Designing an antibody Fv against a DUF4160 protein

The starting design is an antibody Fv that sits across a helix and the acidic C-terminal tail of its target, a DUF4160 domain-containing protein from Caulobacteraceae. All structures and outcomes here are computed, so they are plausible predictions that no experiment has checked.

Starting design: VH: EVQLVESGGGLVQPGGSLRLSCAASGFNFLFFIMNWVRQAPGKGLEWVGQISSFFDRSTTHYAESVKGRFTISRDDSKNSLYLQMNSLKTEDTAVYYCARQVLVPKSINYWGQGTTVTVSS VL: DIVMTQTPLSLSVTPGQPASISCKSSQSLLDSDGKNLLNWVLQKPGQSPQRLIYEVSNRSSGVPDRFSGSGSGTDFTLKISRVEAEDVGVYYCMQLYSLPTFGQGTKLEIK

Target: MPTIAFFYGIAIRMYFNDHAPAHVHAYHGGLEARFDIATGKMIDGRLGRKQRKIVENWILMYGRELNAAWTAVRNDETPERIPGPDTDHDI

A model of the two together, with the target as the first chain:
């Protein structure tokens, strides 16, 4: 289960061969939640209110990269790491 | 593409007030520290103040020269940064820039075009 | 407040010649992650400031490789290996170890 991003103490992971819809798992402080990549919304599980809002916003910033990562894990390939939400993209 | 556009500058008398705006687009405004930086005619850059991200509780900090007179705020629903300037002095005459601070890597990576404030009688 | 001191404040250079600008901070800019939080900013005539270099030595996108930064702790240097006419403007160092502060600026002119 590759970790594809880490920010604000939150680990973002994808499972190989996971079923649709395309989603990520977010882990923080012993809590876990799943988030829909297309909408950025939490599907199930639990996170702190702050962490949930961070993850929802981050997903909306990186939709293209997240879809590419989902495709990679569906093909048993290591996905590329995705930057945190406060990363400079123009360097 | 990242854009920052300042507005609200103008001519004002000493002791007056003025409110500057900075419209941001092309990025998720919630995550970023935003700064005001000014430049008096013929002078260098001077940091005025900043407001932290929504996730860091939008905490404000100010240069000593403006503390108590200037107030920075943000409206994250409108992607807008504001500078309320009260009790203006002639030494506040400057071009005012808004600037986005990024944390990875830590830098100020985008600047607006500036808006001019003139304080004179 | 961290005081940033630039030398020289004015520099006149023949095209094709090198230029060097010194920036000294009143305290170390080295953060807990081992990074020196020193930036260089360029303001070309009639334009707003733009980031040139971040974290001492990393060029922003579109900045030619004739620009290089170096230094650590309290002493930093910006070098231009071969000055071109488009390089005219005022160069500022800026620290982000704490609340931002700028050097006085160095005006670069073509001789």
């Amino acid at each position: 289960m590759p970790t594809i991003a880490f920010f604000y103490g939150i680990a973002i992971r994808m499972y190989f061969n996971d079923h649709a819809p395309a989603h990520v798992h977010a882990y923080h402080g012993g809590l876990e939640a799943r988030f829909d990549i297309a909408t950025g919304k939490m599907i199930d599980g639990r996170l702190g209110r702050k962490q949930r809002k961070i993850v929802e916003n981050w997903i909306l910033m990186y939709g293209r990269e997240l879809n590419a990562a989902w495709t990679a894990v569906r093909n048993d390939e290591t996905p590329e790491r995705i930057p945190g939400p406060d990363t400079d993209h123009d360097i | 593409e990242v854009q920052l556009v300042e507005s609200g500058g103008g001519l004002v008398q000493p002791g007056g007030s003025l409110r500057l705006s900075c419209a941001a687009s092309g990025f998720n405004f919630l995550f970023f520290i935003m700064n005001w930086v000014r430049q008096a005619p013929g002078k260098g850059l001077e940091w005025v103040g900043q407001i932290s991200s929504f996730f860091d509780r939008s905490t404000t900090h100010y240069a000593e020269s403006v503390k108590g007179r200037f107030t920075i705020s943000r409206d994250d629903s409108k992607n807008s940064l504001y500078l309320q300037m009260n009790s203006l002095k002639t030494e506040d005459t400057a071009v005012y820039y808004c600037a986005r601070q990024v944390l990875v890597p830590k830098s100020i990576n985008y600047w607006g075009q500036g808006t001019t404030v003139t304080v004179s009688s | 407040d961290i005081v940033m001191t630039q030398t020289p404040l004015s520099l006149s250079v023949t095209p094709g010649q090198p230029a060097s600008i010194s920036c000294k901070s009143s305290q170390s800019l080295l953060d807990s992650d081992g990074k020196n939080l020193l930036n260089w900013v360029l303001q070309k005539p009639g334009q707003s400031p733009q980031r040139l270099i971040y974290e001492v030595s990393n060029r922003s996108s579109g900045v030619p490789d004739r620009f290089s930064g170096s230094g650590s702790g309290t002493d930093f240097t910006l070098k231009i290996s071969r000055v071109e006419a488009e390089d005219v403007g005022v160069y500022y160092c800026m620290q982000l170890y704490s609340l931002p502060t700028f050097g006085q600026g160095t005006k670069l002119e073509i001789k």

Binder residues carry H: for the heavy chain or L: for the light chain, and target residues have no prefix. Numbering runs sequentially along each chain and follows no antibody scheme.

On the helix, H:F31 of CDR-H1 nestles among I54, N57, M61 and nearby P85, while H:N28 hydrogen bonds to N57. In CDR-H2, H:F54 and H:F55 together cover K50, K53 and I54. CDR-H3 runs along the tail, pairing backbone to backbone with D86 and D88. Around it, H:F32 touches D86, H:N109 and H:Y110 hydrogen bond to D88 and D90 respectively, L:R51 forms a salt bridge with D88, and L:Y54 rests against I91.

What happens when H:N28L puts a leucine in CDR-H1? Predicted affinity is lower, and the starting design remains the baseline. The asparagine hydrogen bonds to N57 and touches M61, whereas the leucine cannot be placed reliably. Losing the polar amide may be the cost, but no dependable structure confirms it.

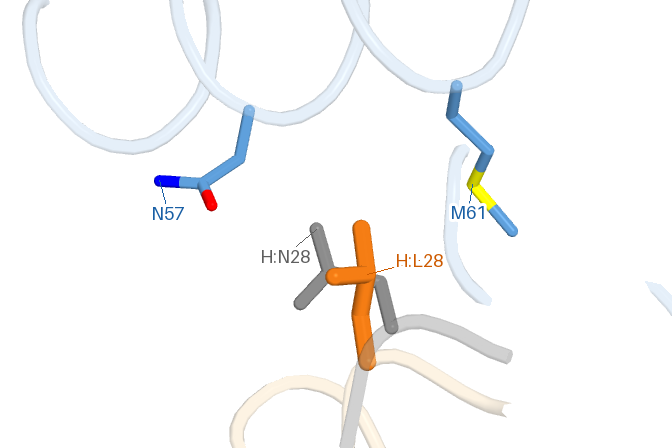
H:N28L beside N57 and M61, with the old side chain in gray, the new one in orange and target residues in blue. The close-ups each come from a single predicted structure, whose polar contacts are dashed; the text goes by what most predictions agree on, which may be fewer bonds.

How does H:S107Y, in CDR-H3, fare? Computed binding goes down sharply, so the serine stays. It only grazes D88, and the tyrosine's position is uncertain. A residue with little target contact may still have little room to grow.

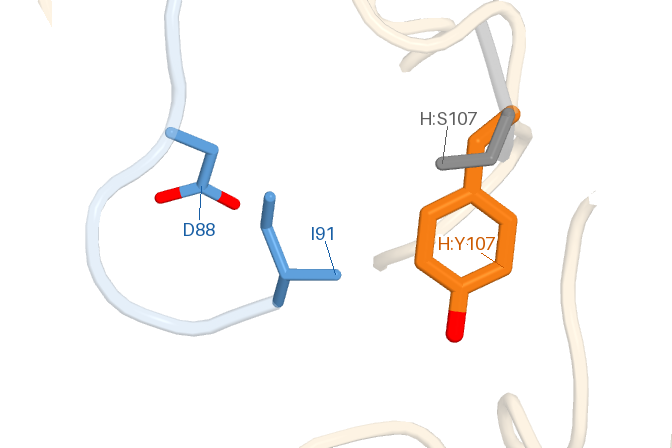
H:S107Y with target residues D88 and I91.

What does H:F55V do in CDR-H2? Predicted affinity is higher, and this variant becomes the baseline. The phenylalanine lies against K50, K53 and I54. Valine keeps the backbone hydrogen bond to K50 and settles against Y8 and I54. Its neighbor H:F54 now reaches I54 too, although H:N28 loses its hydrogen bond to N57. The smaller hydrophobic side chain probably lets the loop fit more snugly around I54.

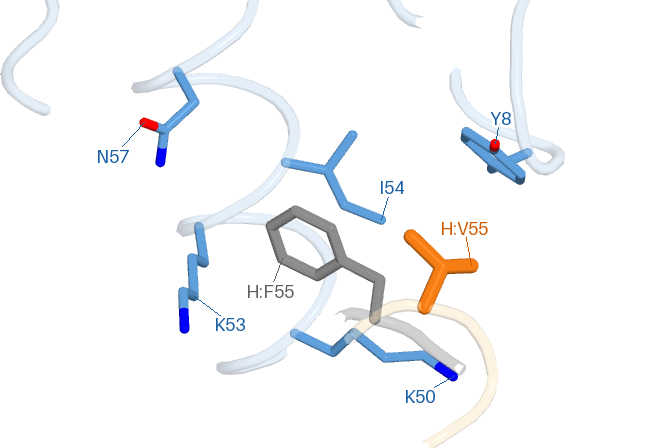
H:F55V among Y8, K50, K53, I54 and N57.

What follows from H:F54E, one position earlier? Predicted affinity is much lower, and the mutation is dropped. The phenylalanine covers K53 and I54, while the glutamate has no trustworthy placement. An acid might seem a natural partner for lysine, but this spot appears to prefer a nonpolar surface against I54 and the hydrocarbon stem of K53.

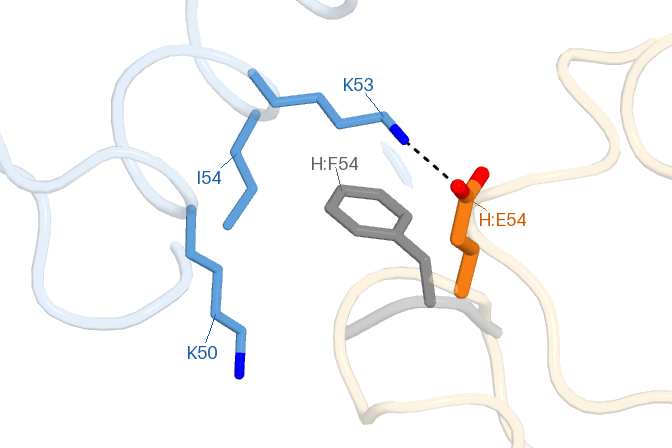
H:F54E facing K50, K53 and I54.

Does H:V104Q, in CDR-H3, make a difference? Computed binding is essentially unchanged, and the baseline keeps valine. Glutamine gives up the contact with T87 but preserves the backbone hydrogen bonds to D86 and D88. This suggests that the position works mainly through its backbone.

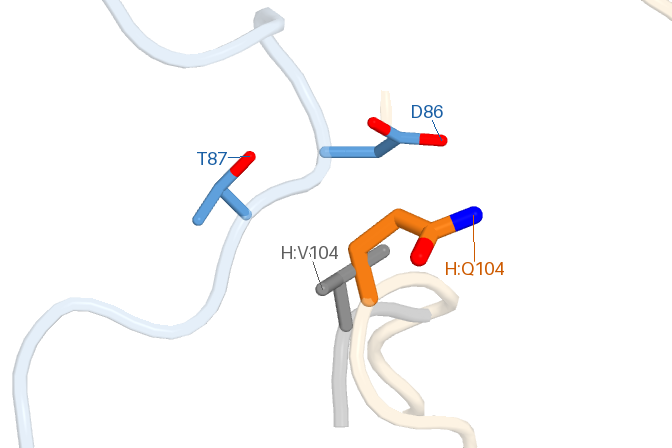
H:V104Q next to D86 and T87.

What is the effect of H:V102I, which adds a single carbon to the same loop? Computed binding goes down a long way, so valine is retained. It fits against T87 and D88, and the model cannot say with confidence where isoleucine goes. A space too tight for even this conservative mutation is one possible reading.

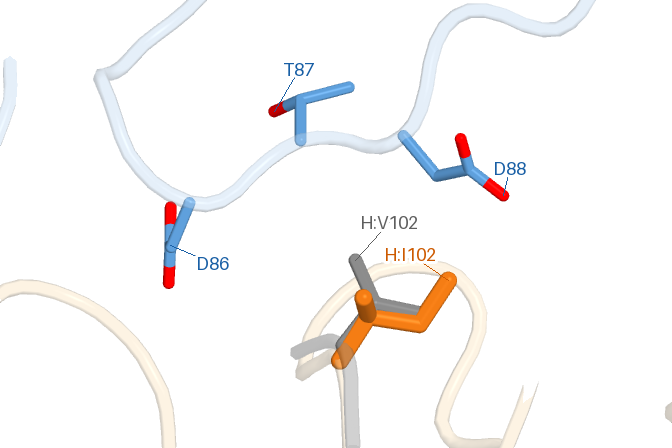
H:V102I alongside D86, T87 and D88.

What if H:S107K brings a positive charge into CDR-H3? Predicted affinity is far lower, and the baseline stands. The serine sits at the fringe of D88, but the lysine takes up no well-defined position from which to pair with it. Since both tyrosine and lysine do badly despite their different chemistry, size is the likelier problem.

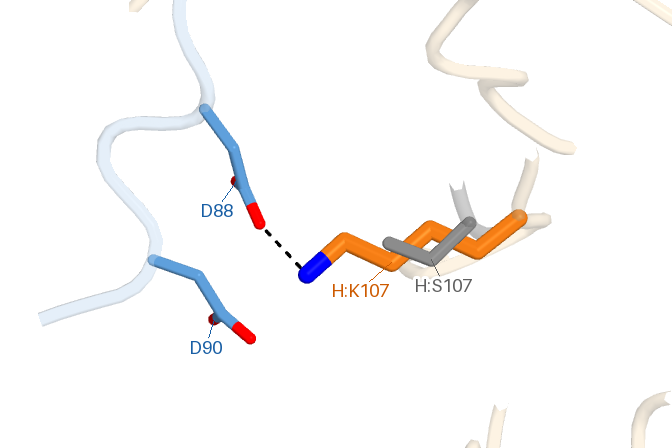
H:S107K with D88 and D90.

How does H:L103R, elsewhere in CDR-H3, compare with the baseline? Computed binding goes up, and the mutation is carried forward with H:F55V. Leucine touches D86 and pairs with its backbone. Arginine does the same, adds a salt bridge to D86, and both leans on Y8 and hydrogen bonds to it. These gains seem to outweigh the lost contact between H:V102 and T87.

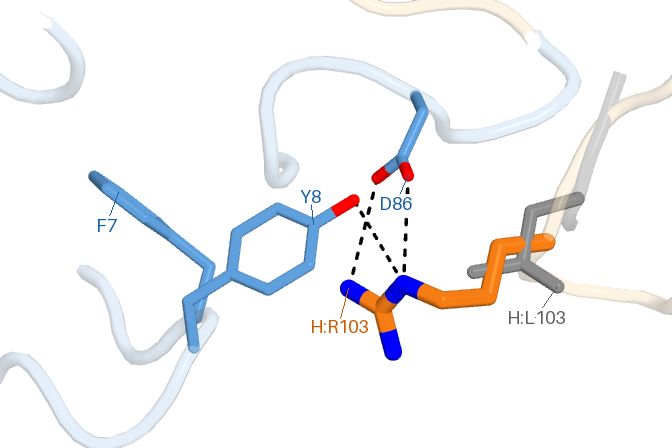
H:L103R near F7, Y8 and D86.

What does an aromatic ring do there, in H:R103F? Predicted affinity is much lower, so arginine stays. Phenylalanine retains the backbone pairing and contact with D86, but loses the salt bridge and all contact with Y8. Bulk alone is apparently no substitute for a long side chain with a charged, hydrogen-bonding tip.

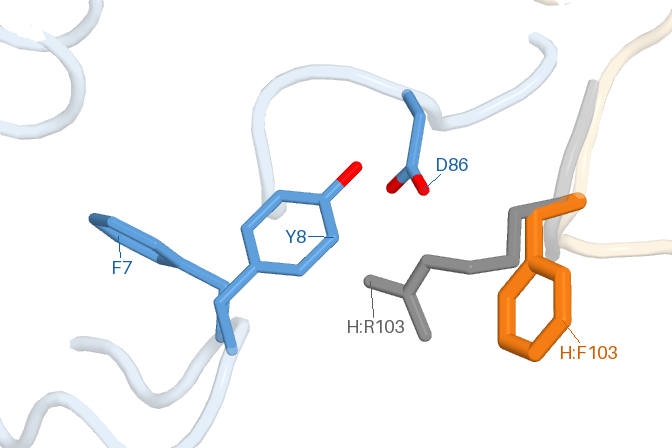
H:R103F near F7, Y8 and D86.

Back in CDR-H1, what comes of H:F31L? Computed binding goes down steeply, and the variant is set aside. Phenylalanine spans I54, N57, M61 and P85, whereas leucine reaches only P85. H:N28 gains a hydrogen bond to the backbone of N57 and H:F54 gains contact with K50, but these do not make up the loss. Leucine is probably too small to bridge helix and tail.

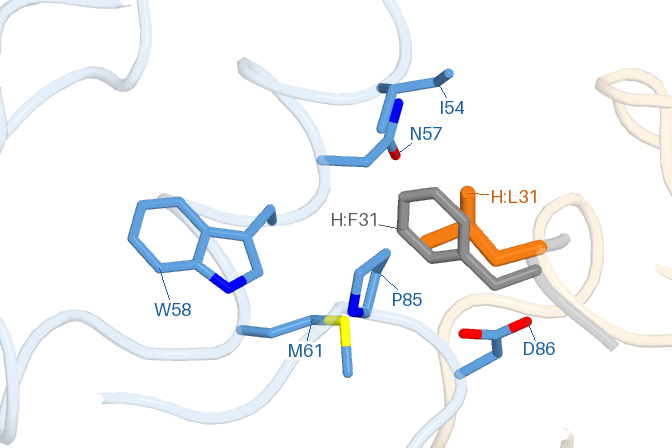
H:F31L among I54, N57, W58, M61, P85 and D86.

And what of H:F31H, which keeps a ring at that position? Predicted affinity is again far lower, leaving phenylalanine in place. Histidine has no reliable modelled position, so its contacts are unknown. Its smaller, more polar ring is presumably a poor match for the nonpolar side chains of I54, M61 and P85.

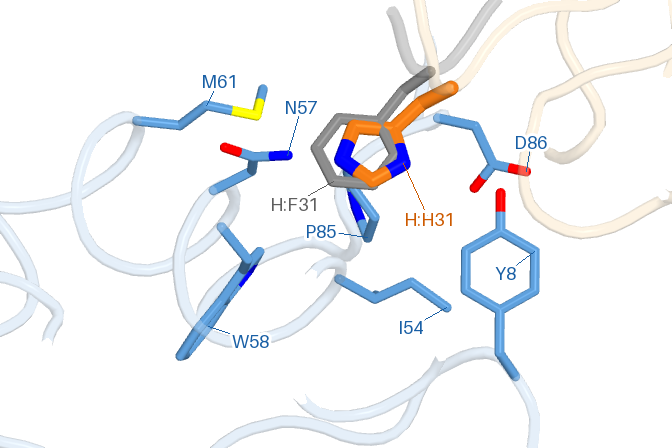
H:F31H with surrounding target residues, including I54, N57, M61 and P85.

What happens when H:R57D reverses a charge in CDR-H2? Predicted affinity is higher, and the mutation joins the baseline. The arginine makes no lasting contact with the target, while aspartate forms a salt bridge with K50. The gain likely comes from this pairing, perhaps helped by removing a positive charge near a basic stretch of helix.

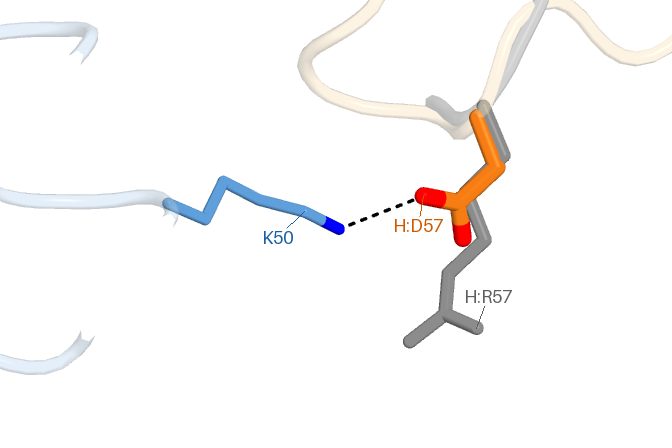
H:R57D and target residue K50.

How does H:R103H perform in CDR-H3? Computed binding goes down, and arginine is kept. Like leucine and phenylalanine, histidine touches D86 and pairs with its backbone, but lacks the salt bridge and the contacts with Y8. H:N28 recovers its hydrogen bond to N57 without offsetting the loss. Histidine is shorter than arginine and mostly uncharged at neutral pH, which may explain the result.

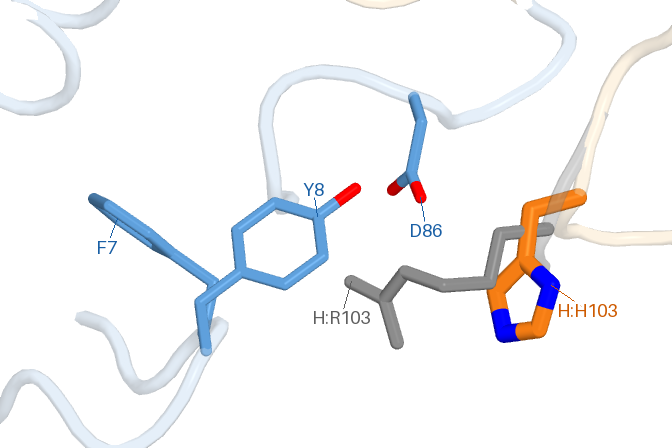
H:R103H near F7, Y8 and D86.

What does H:S58Y, a larger side chain in CDR-H2, change? Predicted affinity is higher, making this variant the new baseline. Serine has no persistent target contact, and tyrosine only brushes K53. Elsewhere, H:N109 gains packing against D88, while H:V104 loses its backbone hydrogen bond to D86. These contacts do not clearly explain the gain.

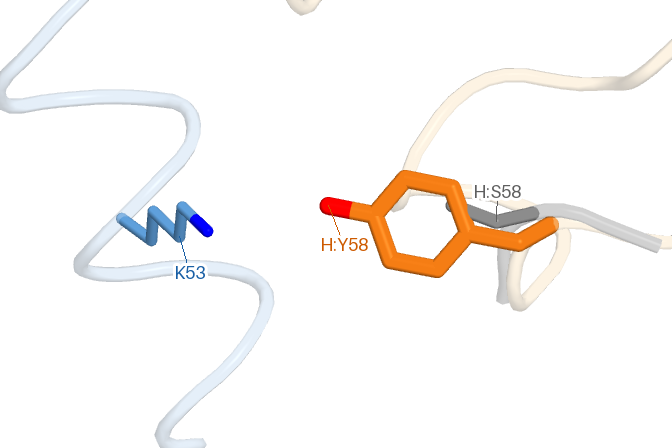
H:S58Y and target residue K53.

What results from replacing the CDR-H3 proline, in H:P105F? Computed binding goes down markedly, so proline remains. It lies against D88 and I91, while phenylalanine keeps only I91. H:R100 gains a salt bridge to D88 and L:R51 a hydrogen bond to the backbone of I91, but H:R103 loses its hold on Y8 and its backbone pairing with D86. The rigid proline may shape the loop so that H:R103 can reach its partners.

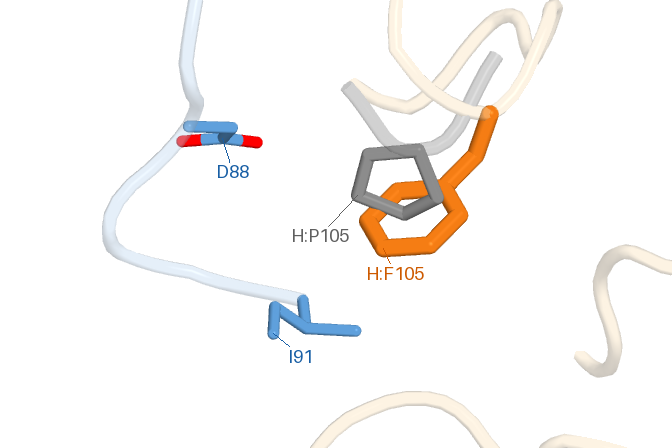
H:P105F beside D88 and I91.

How does a polar amide fare in CDR-H1, with H:F31N? Predicted affinity is much lower, and the baseline is unchanged. Asparagine keeps P85 but lets go of I54, N57 and M61, and H:V104 loses contact with T87. As with leucine, a smaller side chain seems unable to span the site.

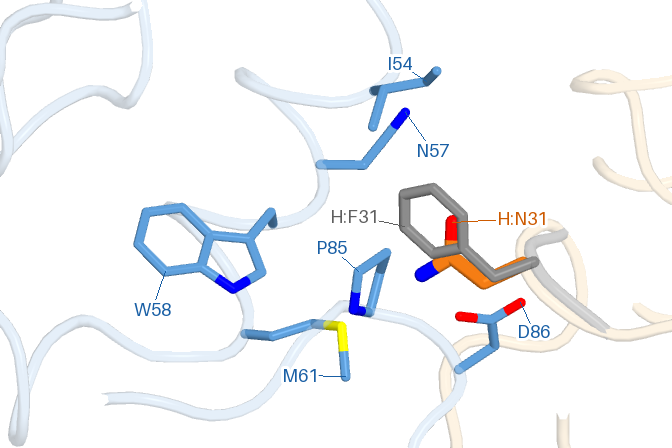
H:F31N among I54, N57, W58, M61, P85 and D86.

Does lengthening the CDR-H2 acid with H:D57E matter? Computed binding holds about level, and aspartate stays. Glutamate makes the same salt bridge to K50, although H:F54 no longer rests on K50 and H:N109 loses its packing against D88. The negative charge appears to count for more than the exact length.

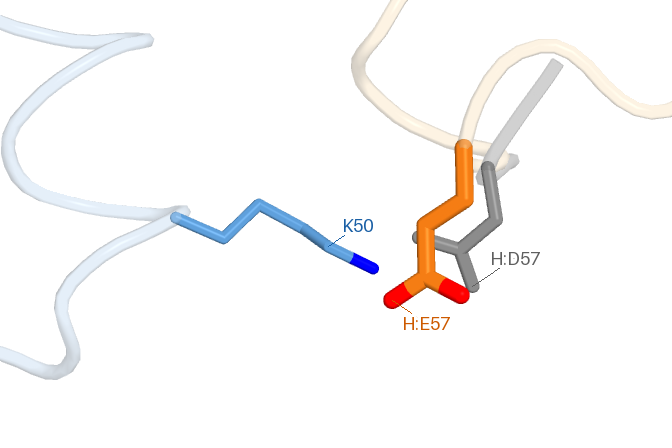
H:D57E and target residue K50.

What does the branched hydrophobic side chain of H:F31I do in CDR-H1? Predicted affinity is far lower, and phenylalanine is retained. Isoleucine touches Y8, P85 and D86 but misses I54, N57 and M61 on the helix, and H:V104 comes away from T87. Taken with leucine, histidine and asparagine, this suggests that the site needs a large nonpolar ring, with neither hydrophobicity nor a ring alone being enough.

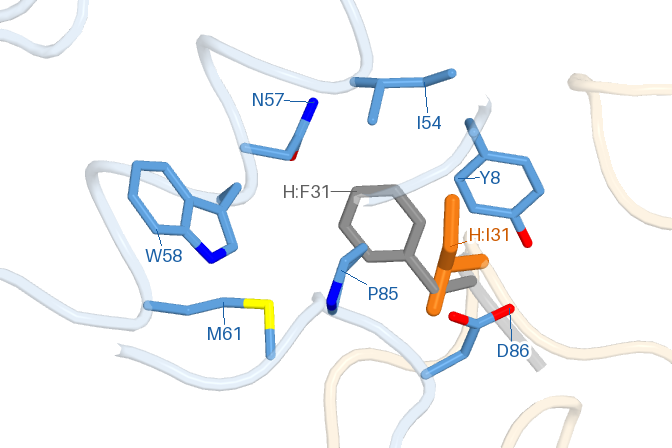
H:F31I among Y8, I54, N57, W58, M61, P85 and D86.

The best design overall carries H:F55V, H:R57D, H:S58Y and H:L103R. Its predicted affinity is much higher than that of the starting design, and its interface is modelled with confidence.

Final design: VH: EVQLVESGGGLVQPGGSLRLSCAASGFNFLFFIMNWVRQAPGKGLEWVGQISSFVDDYTTHYAESVKGRFTISRDDSKNSLYLQMNSLKTEDTAVYYCARQVRVPKSINYWGQGTTVTVSS VL: DIVMTQTPLSLSVTPGQPASISCKSSQSLLDSDGKNLLNWVLQKPGQSPQRLIYEVSNRSSGVPDRFSGSGSGTDFTLKISRVEAEDVGVYYCMQLYSLPTFGQGTKLEIK

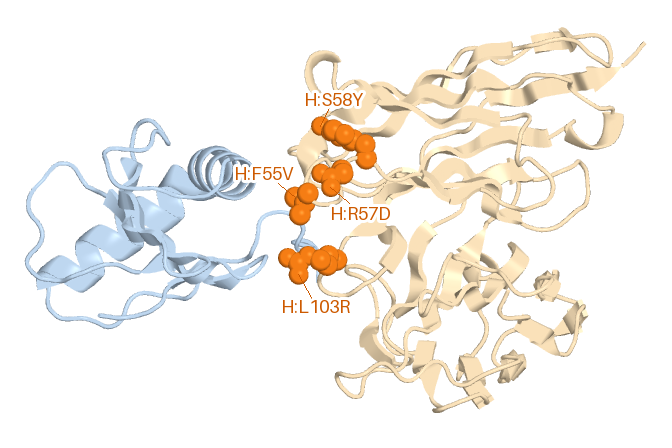
The whole final complex, with the target in pale blue, the binder in pale orange and the side chains that differ from the start as orange spheres.

What, then, does this target want from a binder? On the helix, the predictions favor nonpolar packing around I54: phenylalanine at H:31 to span across to M61 and P85, phenylalanine at H:54, and a compact valine at H:55. Beside this patch they favor an acid of either length at H:57 to pair with K50, and tyrosine over serine at H:58, for reasons that remain unclear.

Along the tail, they favor a CDR-H3 that pairs with the backbone of D86 and D88, with arginine at H:103 to engage both D86 and Y8, valine at H:102, proline at H:105 and a small serine at H:107. Either valine or glutamine serves at H:104. H:N109, H:Y110, L:R51 and L:Y54 hold the end of the tail in the model, though no variant tests them.

The predictions argue against smaller or more polar residues at H:31, an acid at H:54, leucine in place of asparagine at H:28, losing the charge at H:103, and extra bulk at H:102, H:105 or H:107. An opposite charge nearby is not enough on its own: the charged side chains they favor are those placed to form a definite salt bridge.